Interviewer: The target is a DUF2505 domain-containing protein from Mycobacterium, a family whose function is unknown. Its sequence: MSRSFDVLTESPASVEQIHAAFGREDYWLARIAAGAAETTLDSLDADADGTVIVRTTQRLGRQILPGPVAKFVPGEVKIVQTETWRPDGQRQVRGRVSVSASGGLGSGHAETWLAPTNGSGSQLRAVLQV
The starting design is an antibody Fv, HC then LC: VH: EVQLQQSGAEIVRSGASVKLSCAASGFGLIILGMHWVKQRPEQGLEWIGWIIPQLGVTAYAPKFQGKATMTADTSSNTAYLQLSRLTSEDTAVYFCNGIVYVPGVGLQNYWGQGTTLTVSS VL: DVLMTQTPLSLPVSLGDQASISCRSSQSLLDSNGNTYLEWYLQKPGQSPKLLIYKVSNRASGVPDRFSGSGSGTDFTLKISRVEAEDLGVYYCFQNTGDLGTFGGGTKLEIK

Backbone model:
Amino acid sequence: MSRSFDVLTESPASVEQIHAAFGREDYWLARIAAGAAETTLDSLDADADGTVIVRTTQRLGRQILPGPVAKFVPGEVKIVQTETWRPDGQRQVRGRVSVSASGGLGSGHAETWLAPTNGSGSQLRAVLQV
Amino acid sequence: EVQLQQSGAEIVRSGASVKLSCAASGFGLIILGMHWVKQRPEQGLEWIGWIIPQLGVTAYAPKFQGKATMTADTSSNTAYLQLSRLTSEDTAVYFCNGIVYVPGVGLQNYWGQGTTLTVSS
Amino acid sequence: DVLMTQTPLSLPVSLGDQASISCRSSQSLLDSNGNTYLEWYLQKPGQSPKLLIYKVSNRASGVPDRFSGSGSGTDFTLKISRVEAEDLGVYYCFQNTGDLGTFGGGTKLEIK
Repeated sequence: MSRSFDVLTESPASVEQIHAAFGREDYWLARIAAGAAETTLDSLDADADGTVIVRTTQRLGRQILPGPVAKFVPGEVKIVQTETWRPDGQRQVRGRVSVSASGGLGSGHAETWLAPTNGSGSQLRAVLQV
Repeated sequence: EVQLQQSGAEIVRSGASVKLSCAASGFGLIILGMHWVKQRPEQGLEWIGWIIPQLGVTAYAPKFQGKATMTADTSSNTAYLQLSRLTSEDTAVYFCNGIVYVPGVGLQNYWGQGTTLTVSS
Repeated sequence: DVLMTQTPLSLPVSLGDQASISCRSSQSLLDSNGNTYLEWYLQKPGQSPKLLIYKVSNRASGVPDRFSGSGSGTDFTLKISRVEAEDLGVYYCFQNTGDLGTFGGGTKLEIK
């Protein structure tokens, strides 16, 4: 079992600006539109305490699936992804990304952190867990 | 960076068995499928079979039926290839090829680095 | 078993040339849902194979647009519009439209 930071991304936007964007539906719709096809926004729930829970479903139709999977899993494979972002003390937002695949094909998760940089910007870190 | 890591080179006597591994270390949240591929020196790629780890469903090329056994441990994201009653014809490099869903990235096709198996008499 | 026949076995080229590699199957690779699971791989010397093209004509992530795949039924082609040194190696077609996968015999792309 190992744990590491696999992705580090910086932004000139502050943690507050990015966290505020997470509460907006138009942010997620734009993010989905920029990504792979066949993804829908299932729900977005933003609490007064700053917690955001967003759920998306990506459909891996038979056209996209590898041949073995398409043969033995009837219908399309759906990947349901839930992102939870919660303020974690001052100036930091802790995230968790959970995924599950339909047809009994498995699940997983990752932990993420949105934190300030030395300047006025922010950085996003992610750890994939096995 | 995360990739498929295969077990190290093996030198094994004729008639024995060996179990090779292929692990998605550091990522690989969902392995949708895994192929195993053999390549003897100066020869092409030869398909052994595939496994869907979460379902345990397999298919083998006829040549490898009874020779190869594919299994997986989904809790460790590791696939295994066991080869039995080894002969000199089993001397080859063995690759794993995984179809992996990675959160934030999507569906990826990864290959392991290959494991060299040498069967001695 | 579906047999996959690649031609040519060796394809000598000059850098900048167009290259064309053929793959023919012993039976149609069109499944009942209209899909064809035909892939192209490149194996450079001393390396693992890498996916270039999936489902006949779709380039894998990071594959340059000088690579293109085409074909249907039993006849498939990989084209490289302008060969570069990094393209040298052995190309394999692979099918898994049925239960069993099959590689072609390979085509070595090499400098004339």
Where does it sit, and how is each change judged?

Designer: It covers a largely greasy face of the target: strand residues such as L60, V77, I79, V99 and A101, the loops at 62-66 and 103-107, and a helix from G67 to F72. HC supplies most of the contacts, while LC Y37 and K55 reach the target's R62, Q63 and G67. Numbering runs sequentially along each chain. Nothing here is measured: structures and rankings alike are computed, each mutation being judged by how a structure prediction model scores the interface.

Interviewer: The first design carries four HC mutations: L32M in CDR-H1, I52T in CDR-H2, and P103Q and L107T in CDR-H3. What do the old residues do?

Designer: L32 touches the target's L105, I52 its V69, P103 its V97 and V99, and L107 its I64. With all four replaced, the design ranks lower, so the starting design remains the baseline. The model places none of the new side chains confidently, so there are no new contacts to read. Three of the four swaps bring polarity to greasy neighbors, which may be the trouble, but the mutations can't be separated.

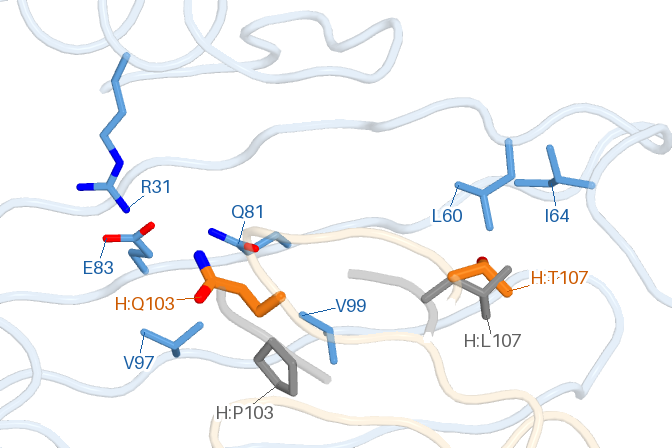
HC P103Q and L107T, with the old side chains in gray, the new ones in orange and target residues including I64, V97 and V99 in blue. Throughout, dashed lines are the polar contacts of just the one model drawn; the text follows the consensus of the predictions, so the two can differ.

Interviewer: Next is a single mutation on the same baseline, HC L29A in CDR-H1.

Designer: L29 rests against the target's H109. Cutting it back to alanine makes the design rank lower, and the baseline stays. The new residue has no reliable placement. Since nothing else changes, the drop belongs to this mutation, probably because alanine is too small to fill leucine's space.

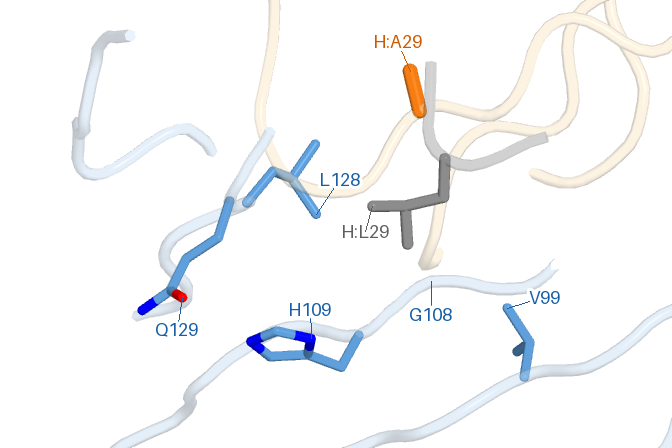
HC L29A laid onto the earlier design's pose, near the target's H109 and L128.

Interviewer: Now HC L29N comes with HC Y101I in CDR-H3 and LC D99Y in CDR-L3.

Designer: L29 again meets H109. Y101 hydrogen-bonds to the target's Q58 and packs against I79 and V99, while LC D99 only grazes K71. This one also ranks lower than the baseline, which is kept. None of the three new side chains is placed with confidence. One likely factor is that isoleucine has no polar group to keep the bond to Q58.

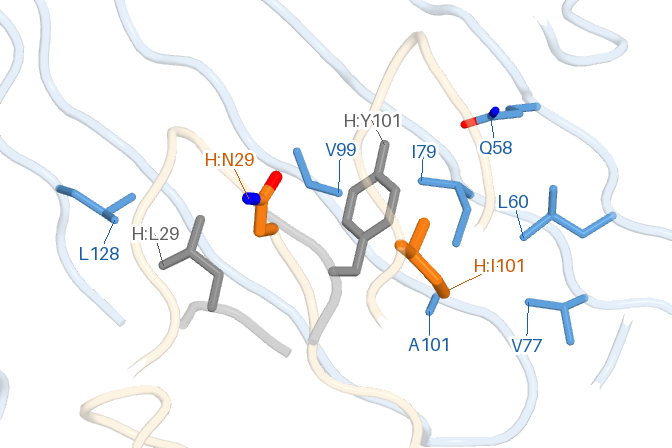
HC Y101I and L29N, with the target's Q58, I79, V99 and L128 among the residues drawn.

Interviewer: What about HC Q54N alone, in CDR-H2?

Designer: Q54 packs on the target's L105 and G106. The asparagine version ranks higher and becomes the baseline. N54 keeps both contacts, and its neighbor L55 now touches G104. Asparagine has the same amide as glutamine on a shorter side chain, which may suit this loop better, though so small a change in contacts explains the gain only in part.

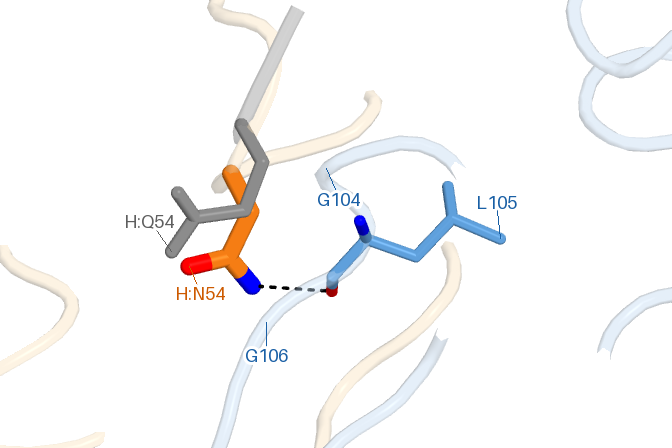
HC Q54N beside the target's G104, L105 and G106.

Interviewer: On that N54 baseline, three HC mutations arrive together: I30Q in CDR-H1, L55R in CDR-H2 and Y101Q in CDR-H3.

Designer: I30 nestles among the target's V99, S100, G106 and S107. L55 covers G104, and Y101 bonds to Q58 and packs on I79. The design ranks far lower, and the baseline is unchanged. No new side chain settles into a trustworthy position. Two amides and a positive charge replace two greasy residues and an aromatic one, a plausible cause, but the blame can't be divided.

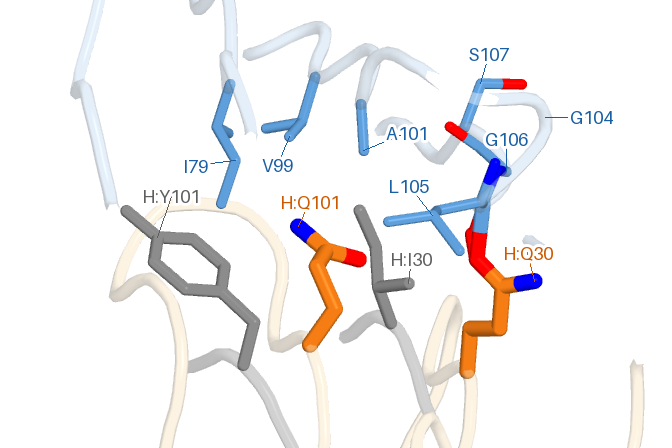
HC I30Q and Y101Q, with the target's I79, V99, G106 and S107 among the residues drawn.

Interviewer: Then HC G106Y in CDR-H3, with LC K55E in CDR-L2 and LC D99A in CDR-L3.

Designer: G106 sits just within reach of the target's Q58. LC K55 packs on Q63 and its side chain hydrogen-bonds to that residue's backbone, while LC D99 forms a salt bridge with K71. The trio ranks lower, so the baseline holds. Y106 does gain A37 and L60, but E55 merely brushes Q63 and A99 has no lasting contact. Losing the charge pair with K71 probably hurts, though the three changes are tested only together.

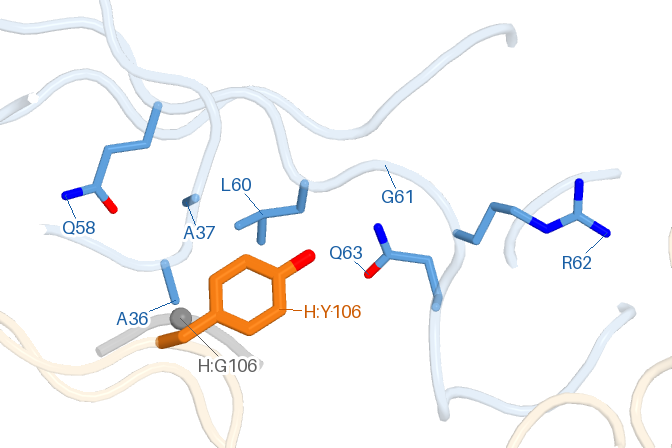
HC G106Y, with the target's A37, Q58 and L60 among the residues drawn.

Interviewer: LC Y37F, in CDR-L1, removes just a hydroxyl.

Designer: In the current baseline, Y37 packs on the target's G67. With phenylalanine the design ranks level with the baseline, which is retained. F37 still covers G67 and also touches P66 and A70. The aromatic ring seems to be what counts here, and the hydroxyl looks dispensable.

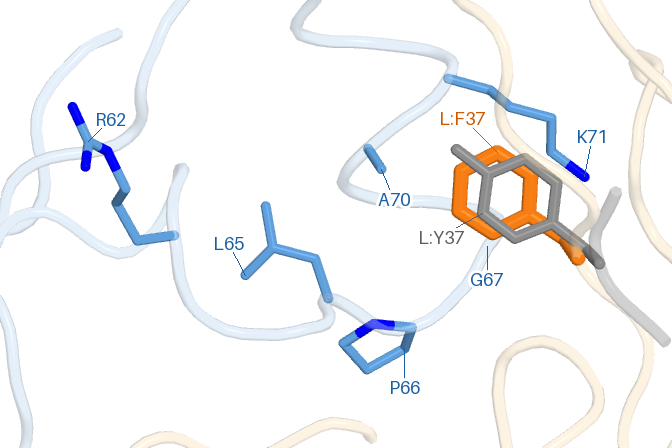
LC Y37F against the target's P66, G67 and A70.

Interviewer: Here HC I30Q returns with HC L55Q, plus LC G98D and LC D99Y in CDR-L3.

Designer: I30 and L55 have the contacts already described, around V99 to S107 and at G104. LC G98 hardly meets the target's K71, and D99 is salt-bridged to it. The result ranks far lower, leaving the baseline in place. All four new residues lack a dependable pose. Glutamine is again a polar stand-in for greasy side chains, a likely but unproven reason.

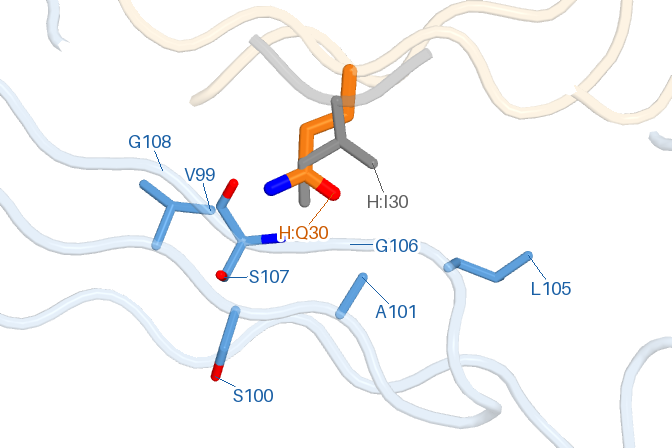
HC I30Q, with the target's V99, G106 and S107 among the residues drawn.

Interviewer: And HC I30W by itself? That keeps the position greasy but makes it much larger.

Designer: It starts from the same I30 contacts with V99, S100, G106 and S107. The tryptophan design ranks lower, and the baseline stays. Yet W30 makes plenty of contacts: V99, A101, L105, G106 and S107, plus a side-chain hydrogen bond to the backbone of L105. The whole pose shifts, however, and HC F27 gives up L8, A126 and V127 while gaining V7. The extra bulk probably forces that move, so more contacts at one residue don't guarantee a better predicted interface.

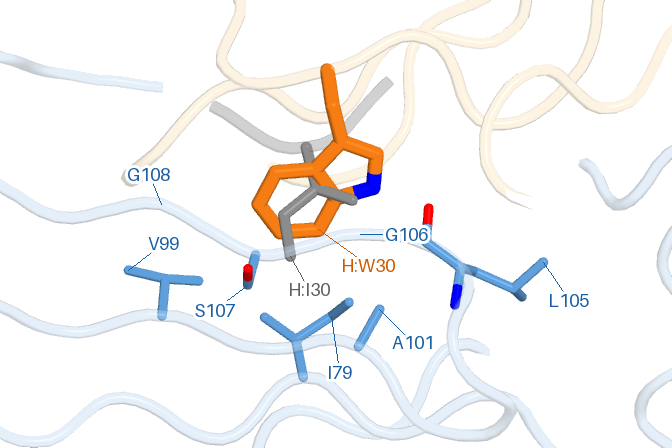
HC I30W among the target's V99, A101, L105, G106 and S107.

Interviewer: The next set is HC Y101K and HC L107S in CDR-H3, with LC N33D in CDR-L1 and LC D99G in CDR-L3.

Designer: Y101 has its bond to the target's Q58 and its packing on I79. L107 is buried against L60, I64 and L65. LC N33 is only marginally near R62, and D99 pairs with K71. This combination ranks far lower than the baseline, which carries on. The model commits to no position for any of the new side chains. Lysine and serine are poor matches for greasy surroundings, and glycine can't offer K71 a charge; any of these could contribute.

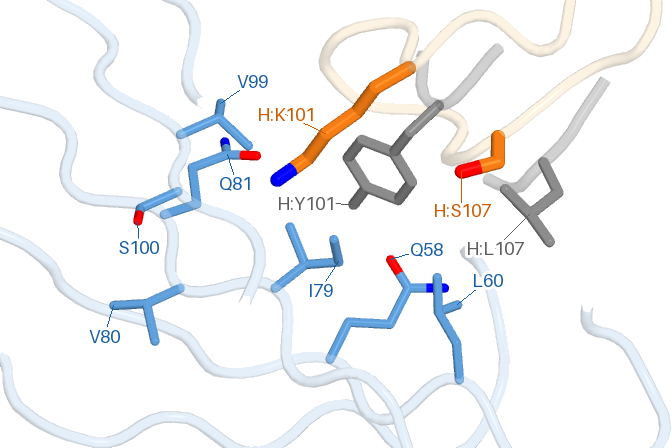
HC L107S and Y101K laid onto the earlier design's pose, with the target's Q58, L60 and I79 among the residues drawn.

Interviewer: Three milder HC swaps follow: I30T, L55I and Y101F.

Designer: The residues replaced are the same trio that touches V99 to S107, G104, and Q58 with I79. Mild or not, the design ranks far lower, and the baseline survives. Again, no new side chain is confidently placed. Phenylalanine keeps the ring but can't make tyrosine's hydroxyl bond to Q58, which may matter. Which swap costs most remains unknown.

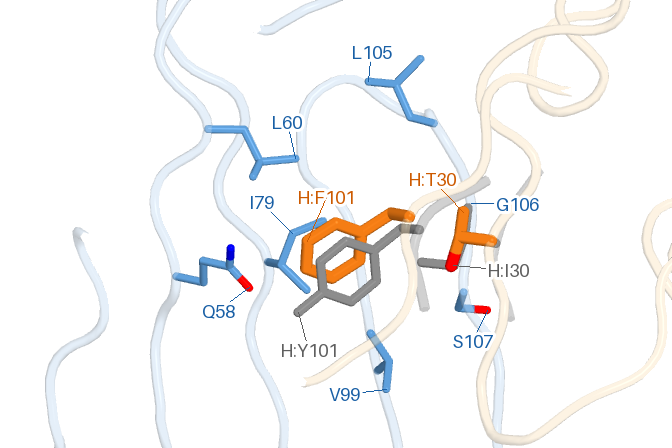
HC I30T and Y101F laid onto the earlier design's pose, with the target's Q58, I79, V99 and S107 among the residues drawn.

Interviewer: Now for larger or reshaped side chains: HC W50Y in CDR-H2, HC L107F in CDR-H3 and LC T97M in CDR-L3.

Designer: W50 spans the target's P68 and F72, L107 fills the space by L60, I64 and L65, and LC T97 is at the edge of K71. Together the mutations make the design rank lower, with no change of baseline. Y50 keeps P68 but loses F72, F107 loses L65, and M97 finds no stable partner. Tyrosine's smaller ring system may explain the lost F72 contact.

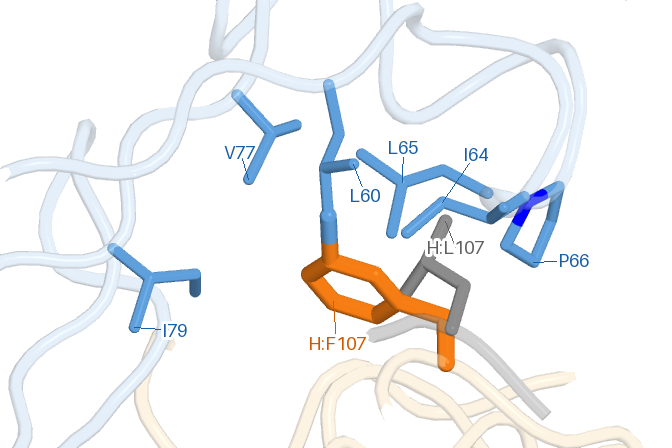
HC L107F near the target's L60, I64 and L65.

Interviewer: HC F27S and HC L29M, both in CDR-H1, now join LC G98S in CDR-L3.

Designer: F27 packs on the target's D6, L8, A126, V127 and L128. L29 has only faint contact with S107 and G108, as does LC G98 with K71. The triple mutant ranks higher and takes over as baseline. S27 hydrogen-bonds to the backbone of Q129 through both its side chain and its own backbone, and it packs on V130. M29 reaches F5, S98 touches nothing steadily, and HC P103 gains H109 and L128. A small polar residue may suit this exposed backbone better than a large ring, but the gain belongs to the set.

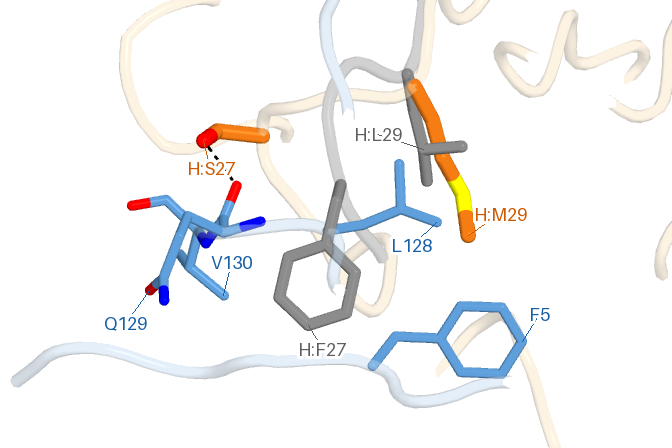
HC F27S and L29M, with the old binder laid onto the new pose, near the target's F5, L128, Q129 and V130.

Interviewer: On the baseline with S27 and M29, HC G26W in CDR-H1 is tried with HC Y101L and HC P103T in CDR-H3.

Designer: G26 skims the target's L128, Q129 and V130. Y101 bonds to Q58 and packs on it, I79 and V99, while P103 covers V97, V99, H109 and L128. The design ranks far lower, so the baseline keeps its place. W26 does pack on A110 and L128. L101 retains I79 and V99 but not Q58, and T103 drops H109 and L128. Leucine can't hydrogen-bond through its side chain, a probable part of the loss.

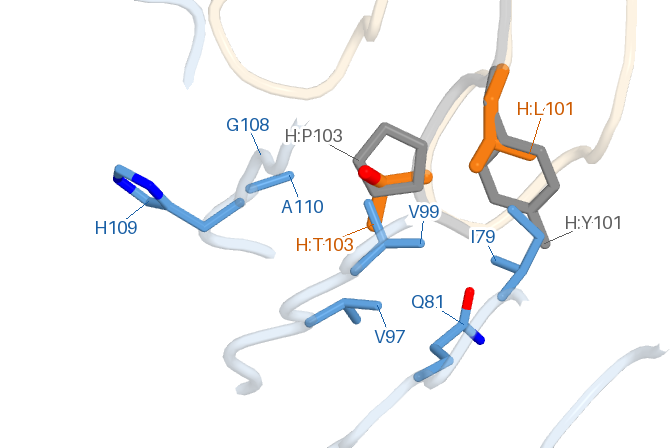
HC P103T and Y101L, with the target's I79, V97, V99 and H109 among the residues drawn.

Interviewer: The next design combines HC L32F in CDR-H1, HC I99M in CDR-H3, and LC N33Y and N35L in CDR-L1.

Designer: L32 touches only the target's L105 and I99 only P66, while LC N33 and N35 have no steady contact. This design ranks higher and is the new baseline. F32 now spans L60, V77, A101 and L105, and M99 stays on P66. LC Y33 packs on R62, and L35 on R62 and Q63. LC K55 regains its side-chain bond to the backbone of Q63, and the backbone of LC N96 bonds to K71. Larger greasy side chains probably fill space the old ones leave open, though no single mutation can claim the gain.

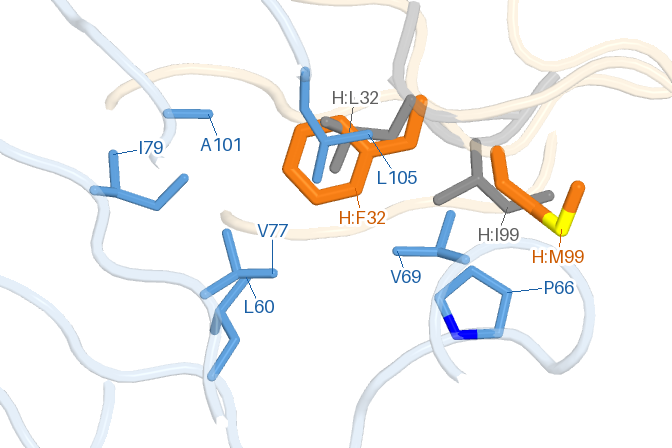
HC L32F and I99M, with the target's L60, P66, V77, A101 and L105 among the residues drawn.

Interviewer: Which design stands best overall?

Designer: That last one. It ranks far higher than the starting design, although the model is only moderately confident in its interface, and real binding is untested. HC then LC: VH: EVQLQQSGAEIVRSGASVKLSCAASGSGMIIFGMHWVKQRPEQGLEWIGWIIPNLGVTAYAPKFQGKATMTADTSSNTAYLQLSRLTSEDTAVYFCNGMVYVPGVGLQNYWGQGTTLTVSS VL: DVLMTQTPLSLPVSLGDQASISCRSSQSLLDSYGLTYLEWYLQKPGQSPKLLIYKVSNRASGVPDRFSGSGSGTDFTLKISRVEAEDLGVYYCFQNTSDLGTFGGGTKLEIK

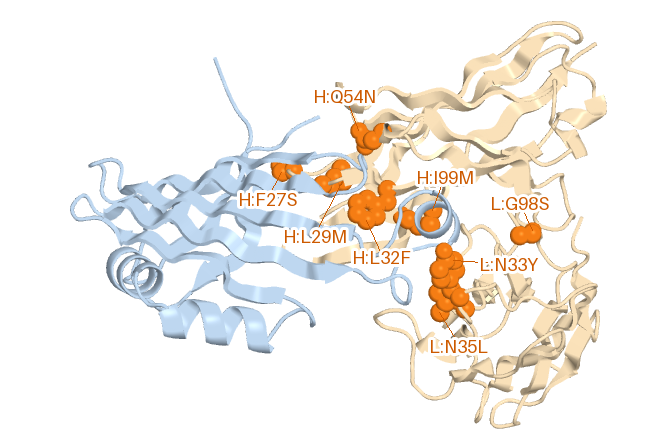
The whole complex, with the target in pale blue, the binder in pale orange and the side chains that differ from the start as orange spheres.

Interviewer: So what does this target want from a binder?

Designer: The predictions favor a greasy HC center with a few well-placed polar contacts. At HC 101 they favor tyrosine, which pairs packing on I79 with a bond to Q58: isoleucine, glutamine, lysine, phenylalanine and leucine all rank lower, though always alongside other mutations. HC 30 wants a mid-sized greasy residue. Tryptophan alone ranks lower, and sets containing glutamine or threonine rank far lower.

Leucine looks best at HC 55 and 107, and tryptophan at HC 50, but their replacements are never tested alone. HC 32 seems to welcome phenylalanine, which reaches the L60 to L105 patch. Near the target's L105 and G106, asparagine at HC 54 is the one gain isolated to a single mutation. By the target's last strand, serine at HC 27 and methionine at HC 29 appear in a favored set, while alanine at 29 ranks lower by itself.

On LC, position 37 wants an aromatic ring, with or without the hydroxyl. Lysine at 55 suits the backbone near Q63, and an acid at 99 suits K71, since every set that removes either ranks lower. The things to avoid are polar or charged side chains against the greasy strands, and bulk that shifts the whole pose.